Sequence changes in a nanobody against a Candidatus Ishikawaella capsulata copper binding protein

The nanobody (VHH) covered a mixed surface on the copper binding protein of Candidatus Ishikawaella capsulata. It spanned a helical patch with exposed methionine and leucine, proline-bearing loops, and an acidic site lined with glutamates and tyrosines.

Target sequence: MAYLTKEIYLMEVQSAIIVWCTVPDQATAEMLAKETLKEKITTCVTILPHVKSIYLWENNIVTSDELQMLFKGNACHQQELFKLIKKLHPYKLPEIFSILIDSGEAKYLTWLY

Starting nanobody: QVQLQESGGGLVQAGGSLRLSCAASGTTFSASSPGWYRQAPGKEREFVATIYTGGIIYYADSVKGRFTISRDNAKNTVYLQMNSLKPEDTAVYYCAVLPPYIRSTRYWGQGTQVTVSS

Predicted starting complex, target first:
């Protein structure tokens, strides 16, 4: 059990992540992508246009037209990436969370690292 | 409740300069992301410049080096200094602000006409 736990930690240091974050417009998406790439805390940023977010806010159903950002890179940069996105994001409480990439094509994952 | 009023538009010769102002009222938004957009006749509204949280300023490629956005938080006012104006800069210029809500709606001013004659 203990040596298995150490191996899991070592695997996690070399893990890839996708950070999910919604933004209000293309200009914001491009600004966040460029700033995070300049800091080398993400490797690839994918922008999905024309998404809708539907949610309850102050007892009303709200619909927002947004873009979905996917920041892909090494998990070791996760906290720095969260902090920079939050610092620059125009929302007071932006959507920022990560998903571990369980597996992928080996050369692609090596490039993300 | 948020209201935006643009001023400073007008007719100018190519190569000239104008400074647009936008005053906000309603509530004070020190953490807002104010910006400028423009719409030429028969075209879609296009992005010009925005000041993002953290002080990052972003410009459309077509105006980089010629336009400068700035803000005076004490006066709740955002500015657009437009230099080296071209006829293709002719448009209605709109002030916009994205309030710092969880997921917010952008508020727009009524616009000010800028006309650049050749």
């Amino acid at each position: 059990m203990a040596y298995l736990t150490k191996e899991i930690y070592l695997m996690e240091v070399q893990s890839a992540i996708i950070v999910w974050c919604t933004v209000p417009d293309q200009a914001t998406a491009e600004m966040l992508a460029k700033e995070t790439l300049k800091e080398k805390i993400t490797t690839c940023v994918t922008i999905l246009p024309h998404v809708k977010s539907i949610y309850l806010w102050e007892n009303n159903i709200v619909t927002s037209d947004e873009l979905q950002m996917l920041f892909k890179g090494n998990a070791c940069h996760q906290q720095e990436l969260f902090k920079l996105i939050k610092k620059l994001h125009p929302y007071k409480l932006p959507e920022i969370f990560s998903i571990l990439i369980d597996s992928g094509e080996a050369k692609y994952l090596t490039w993300l690292y | 409740q948020v209201q935006l009023q643009e001023s400073g538009g007008g007719l100018v010769q190519a190569g000239g300069s104008l400074r647009l102002s936008c005053a906000a009222s309603g509530t004070t938004f020190s953490a807002s992301s104010p910006g400028w957009y423009r719409q030429a006749p028969g075209k879609e509204r296009e992005f010009v410049a925005t000041i993002y949280t953290g002080g990052i300023i972003y410009y459309a490629d077509s105006v980089k080096g010629r336009f400068t956005i700035s803000r005076d938080n004490a006066k709740n006012t955002v500015y657009l200094q437009m230099n080296s104006l071209k006829p293709e800069d002719t448009a209605v210029y709109y002030c916009a602000v994205l309030p710092p809500y969880i997921r917010s709606t952008r508020y727009w001013g009524q616009g000010t006409q800028v006309t650049v004659s050749s």

All structures and effects of sequence changes came from computational prediction, and none was measured. Each step was built on the template, meaning the best design so far. Changed residues are the binder's, and the residues they touched are the target's. Numbering runs sequentially along each chain, not by an antibody scheme.

Step 1. I56F changed a CDR2 isoleucine that rested on the target's helical Met31 and Leu88. Predicted binding was essentially unchanged, and the starting design remained the template. Phenylalanine met the same residues, suggesting that either hydrophobic shape suited this patch.

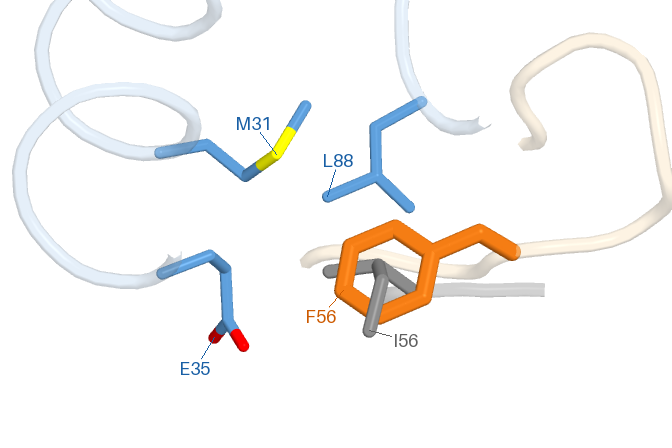
I56F beside target Met31, Glu35 and Leu88, with the old side chain gray, the new one orange and target residues blue. Dashes in these pictures mark polar contacts in a single prediction; the text goes by what most predictions agree on, which may be fewer bonds.

Step 2. I56Q put a polar amide in place of the same isoleucine over Met31 and Leu88. The modelled interaction got weaker. The binder could not be placed reliably, but glutamine was probably a poor cover for these nonpolar side chains.

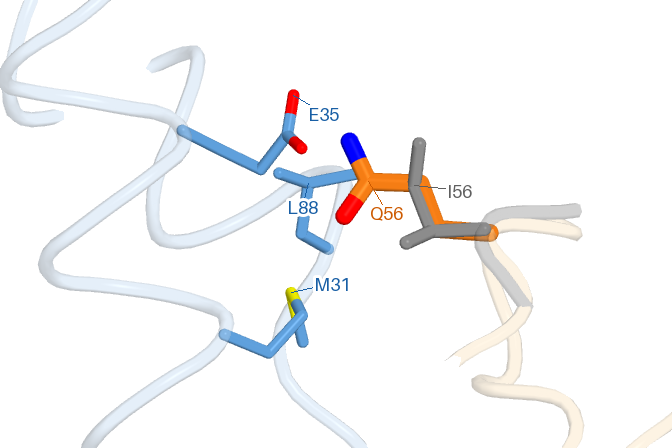
I56Q laid onto the earlier design's pose, with target Met31, Glu35 and Leu88.

Step 3. Y52F+R103M removed polar groups from two loops. Tyr52 in CDR2 had hydrogen-bonded to Thr28, while Arg103 in CDR3 had hydrogen-bonded to Thr22 and formed salt bridges with Glu66 and Glu95. The pair scored below the template. No dependable structure emerged, and losing the hydroxyl, the positive charge or both could have been responsible.

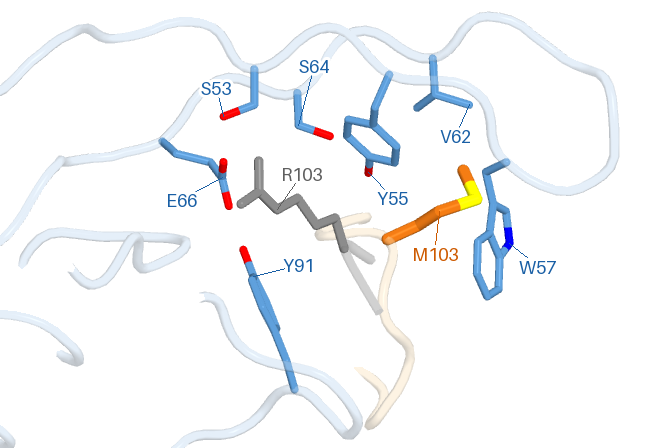
R103M among target Ser53, Tyr55, Glu66 and Tyr91.

Step 4. L98I+R106H altered CDR3, where Leu98 lay against Pro24 and Pro90 and Arg106 formed a salt bridge with Asp25. Predicted binding improved, and this became the template. Ile98 kept both proline contacts, while His106 hydrogen-bonded to Asp25 and nestled against it and Pro24. A closer fit to this loop may have outweighed the lost salt bridge, though neither change was tried alone.

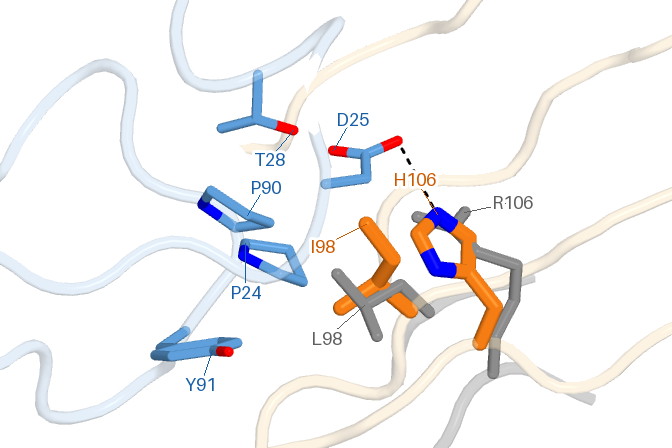
L98I+R106H with target Pro24, Asp25 and Pro90.

Step 5. G54E+R103K replaced a CDR2 glycine that grazed Lys87 and the arginine that paired with Glu66 and Glu95. The predicted effect was negative. Glu54 leaned on Lys87, and Lys103 kept the bridge to Glu66 but not to Glu95. The binder's Tyr52 and Thr53 also lost hydrogen bonds to the target backbone at Thr28 and His89. Lysine may have been unable to match arginine's broad charged group, or replacing glycine may have disturbed CDR2.

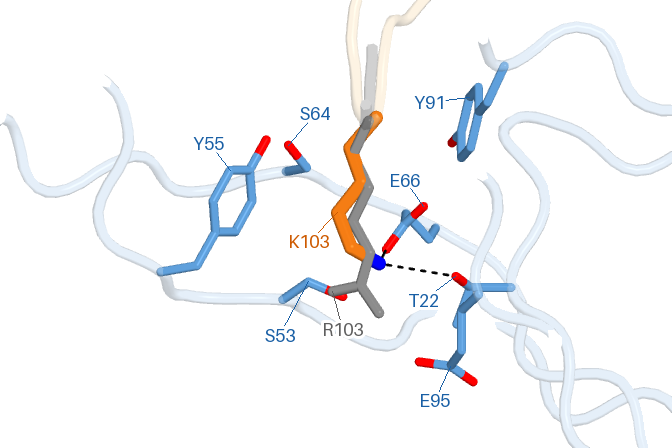
R103K with target Thr22, Tyr55, Glu66 and Glu95.

Step 6. Y52M replaced the tyrosine that hydrogen-bonded to Thr28's side chain and backbone and lay against Met31 and Pro90. Predicted binding was sharply reduced. The variant's placement was uncertain, but flexible methionine presumably could replace neither the ring nor its hydroxyl.

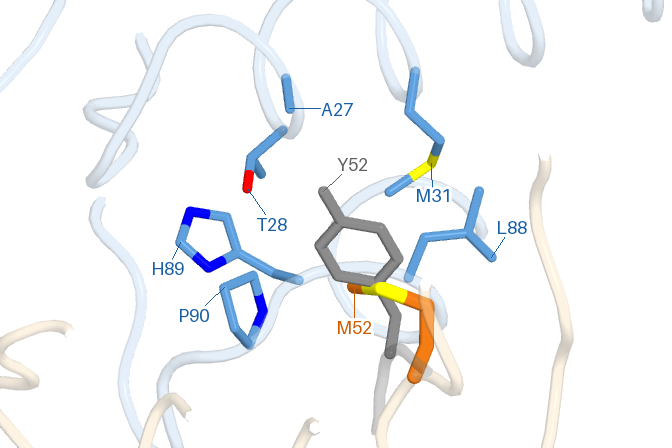
Y52M with target Thr28, Met31 and Pro90.

Step 7. I102L shifted the branch point of a CDR3 side chain touching Trp57 and Leu93. It scored about level with the template and was not kept. Leu102 only brushed Tyr91 and Leu93, and the binder's Arg103 lost its bridge to Glu95. The contacts did not explain why these losses were tolerated.

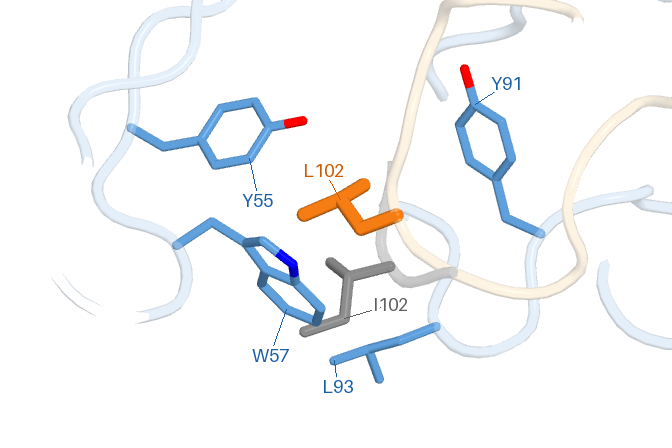
I102L with target Trp57, Tyr91 and Leu93.

Step 8. Y58S shortened a CDR2 tyrosine that lay along Met31 and Lys34 and hydrogen-bonded to the latter. The modelled interaction weakened. New contacts could not be assigned, but serine was probably too short to cover the helix.

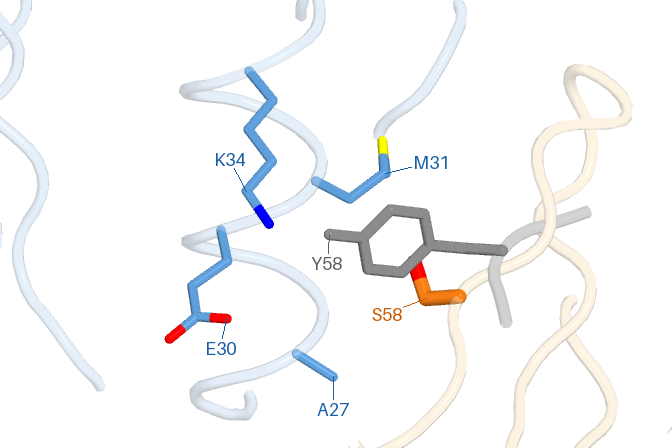
Y58S with target Glu30, Met31 and Lys34.

Step 9. S33Y+P100I enlarged two residues at the rim: Ser33 in CDR1 skimmed Pro90, and Pro100 in CDR3 skimmed Pro90 and Lys92. The variant scored far below the template. With no trustworthy structure, crowding by tyrosine and loss of proline's loop constraint both remained possible causes.

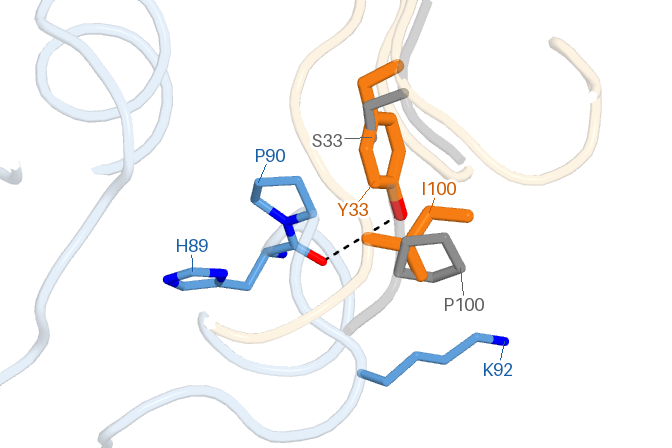
S33Y+P100I with target His89, Pro90 and Lys92.

Step 10. I56M+Y58K changed the isoleucine on Met31, Glu35 and Leu88 and the tyrosine on Met31 and Lys34. The predicted effect was strongly negative. The complex was too uncertain to interpret, although two flexible chains, one charged, may have covered Met31 poorly.

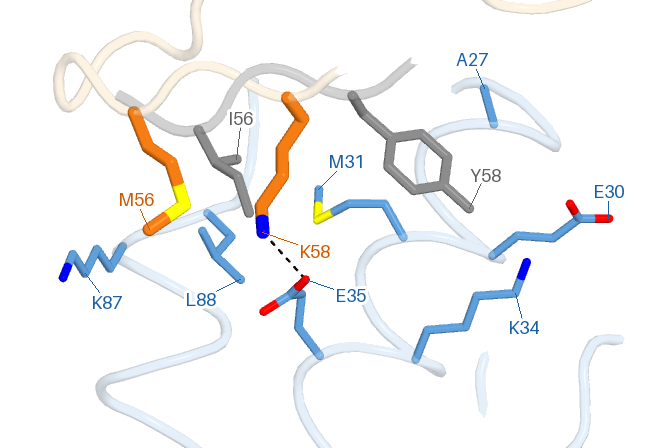
I56M+Y58K with target Met31, Lys34, Glu35 and Leu88.

Step 11. G54T+S104L added bulk at the glycine near Lys87 and at Ser104 in CDR3, whose backbone hydrogen-bonded to Tyr91. Predicted binding was reduced. No reliable arrangement was found; either position may have needed a small residue.

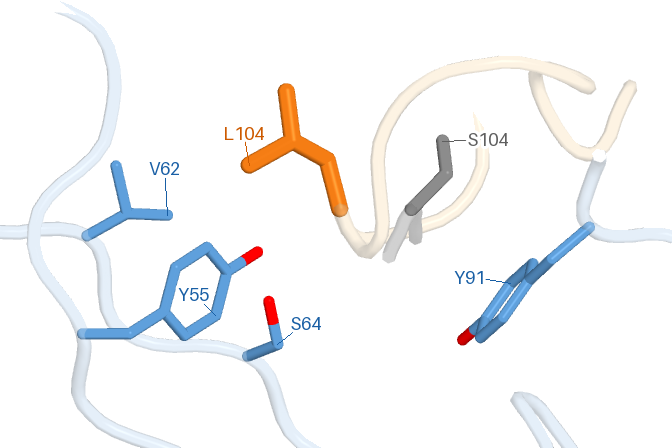
S104L with target Tyr55, Val62, Ser64 and Tyr91.

Step 12. I56F+S104G replaced the isoleucine on Met31, Glu35 and Leu88 and the serine bonded through its backbone to Tyr91. The modelled interaction got much stronger, and both changes entered the template. The new residues kept those contacts, and the binder's Arg103 gained packing against Glu66. Since I56F alone had been neutral on the earlier template, glycine may have helped by letting CDR3 settle, though a joint effect remained possible.

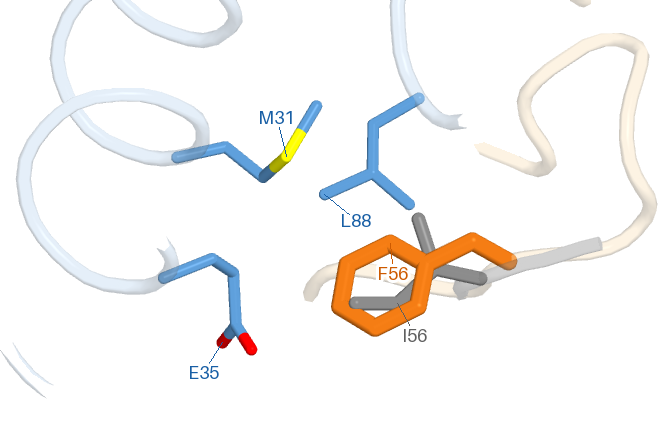
I56F with target Met31, Glu35 and Leu88.

Step 13. Y101D+I102W changed adjacent CDR3 residues, a tyrosine in faint contact with Lys92 and an isoleucine on Trp57. Predicted binding hardly moved, so the template stood. Asp101 formed a salt bridge with Lys92 and Trp102 stayed on Trp57, with no evident net benefit from the added charge and bulk.

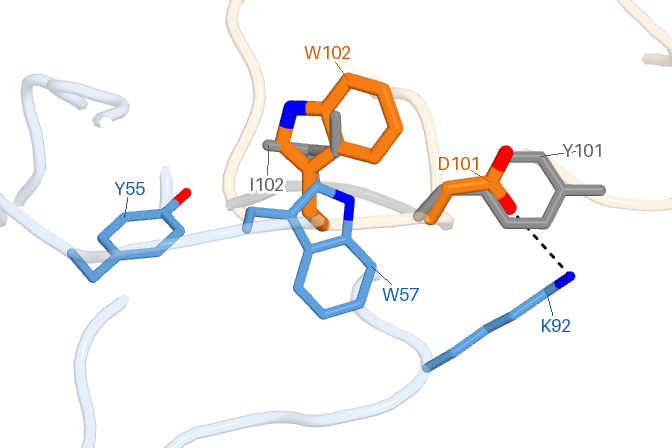
Y101D+I102W with target Tyr55, Trp57 and Lys92.

Step 14. P99D replaced a CDR3 proline that lightly touched Pro90 and Tyr91. The variant scored far above the template and succeeded it. Asp99 itself only grazed Tyr91, but the binder's Pro100 now pressed against Lys92. Direct contacts explained little of the gain; freeing the backbone from the proline ring may have let the loop seat better.

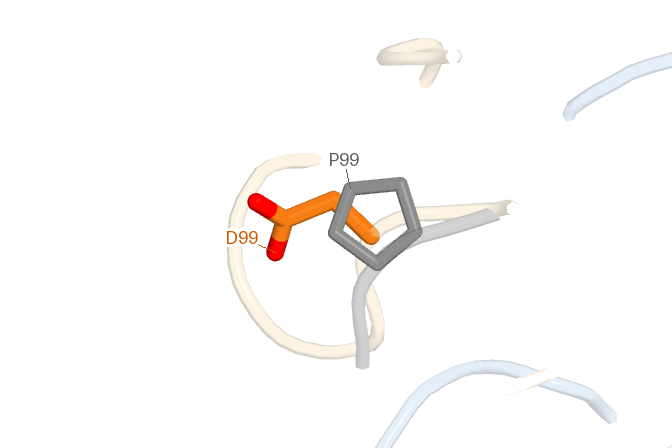
P99D, with no target residue close enough to be drawn.

Step 15. T53S+G104I changed a CDR2 threonine at the edge of His89 and Pro90 and the glycine hydrogen-bonded to Tyr91. The predicted effect was negative. Ser53 remained peripheral, while Ile104 touched Val62 in place of the Tyr91 bond. The binder also lost Pro100's packing on Lys92 and Arg103's bridge to Glu95, consistent with added bulk displacing CDR3, although the changes were not separated.

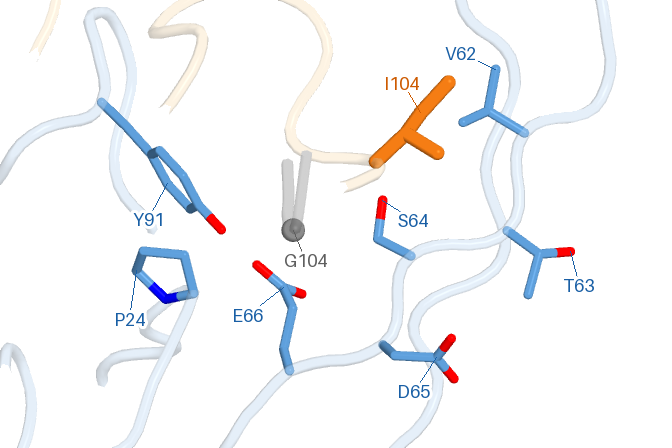
G104I with target Val62, Ser64, Glu66 and Tyr91.

Step 16. Y101E replaced the tyrosine that by now rested on Trp57 and Lys92. Predicted binding was about the same, and the change was dropped. Glutamate kept both contacts and added a salt bridge to Lys92, whose benefit was perhaps offset by the cost of shedding water.

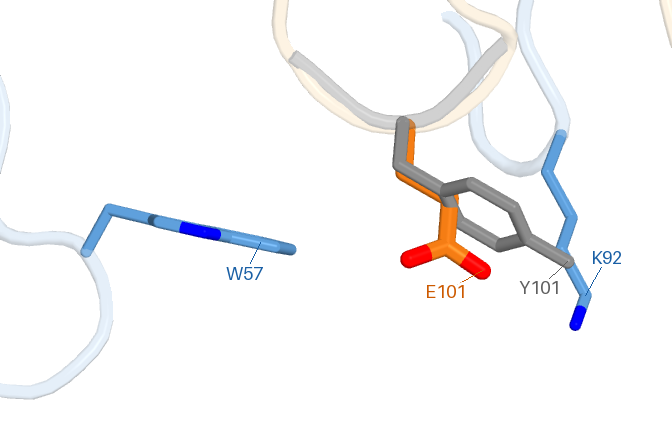
Y101E with target Trp57 and Lys92.

Step 17. Y101D+G104D introduced acids at the tyrosine on Trp57 and Lys92 and the glycine bonded to Tyr91. The modelled interaction got weaker. Asp101 paired with Lys92 but left Trp57. Asp104 kept the Tyr91 bond and hydrogen-bonded to Asp65's backbone, yet sat near that residue's negative charge. The binder's Arg103 lost its links to target Ser53 and Glu95, so repulsion and a disturbed arginine were plausible causes.

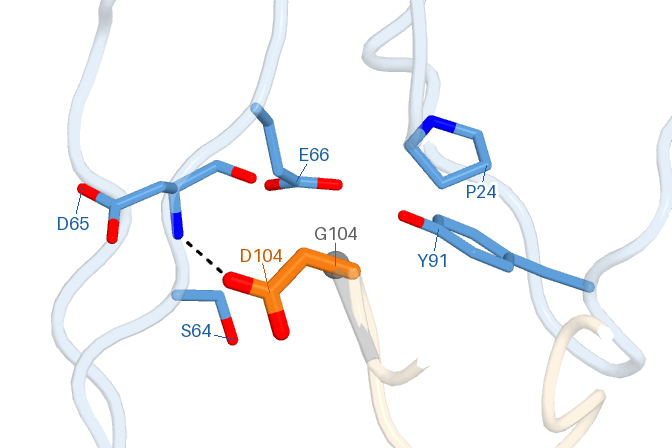
G104D with target Ser64, Asp65, Glu66 and Tyr91.

The best design was the template from step 14, carrying I56F+L98I+P99D+S104G+R106H. It scored far above the starting nanobody, and its interface was predicted with confidence.

Final nanobody: QVQLQESGGGLVQAGGSLRLSCAASGTTFSASSPGWYRQAPGKEREFVATIYTGGFIYYADSVKGRFTISRDNAKNTVYLQMNSLKPEDTAVYYCAVIDPYIRGTHYWGQGTQVTVSS

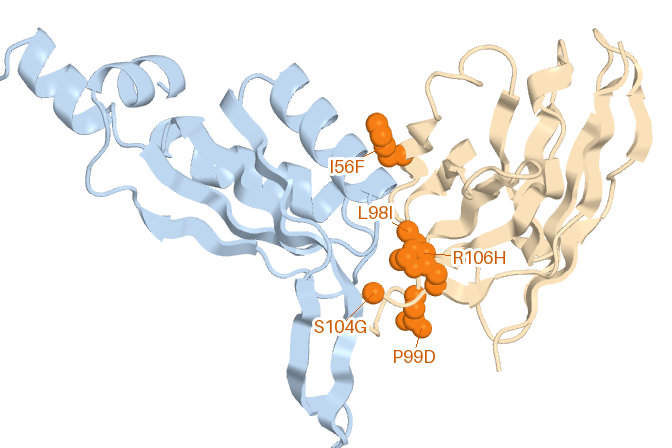
The final complex, with the target pale blue, the binder pale orange and side chains that differ from the start as orange spheres.

Against this target, the predictions favored an aromatic CDR2 over the helical patch around Met31. There the binder's Tyr52 and Tyr58 supplied both rings and hydrogen bonds, to target Thr28 and Lys34, while position 56 suited phenylalanine or isoleucine. In CDR3 they favored Arg103 reaching target Glu66 and Glu95, Ile98 and His106 against the target's Pro24 loop, and aspartate over proline at 99. The best design also had proline at 100 and glycine at 104, both probably shaping the loop.

Binder positions 101 and 102 tolerated substitution, and salt bridges to target Lys92 brought no evident predicted gain. The predictions argued against a polar residue at binder position 56 and against losing the rings at 52 or 58. On the less direct evidence of paired changes, they also disfavored replacing Arg103, enlarging Gly54, and placing bulk or negative charge at 104.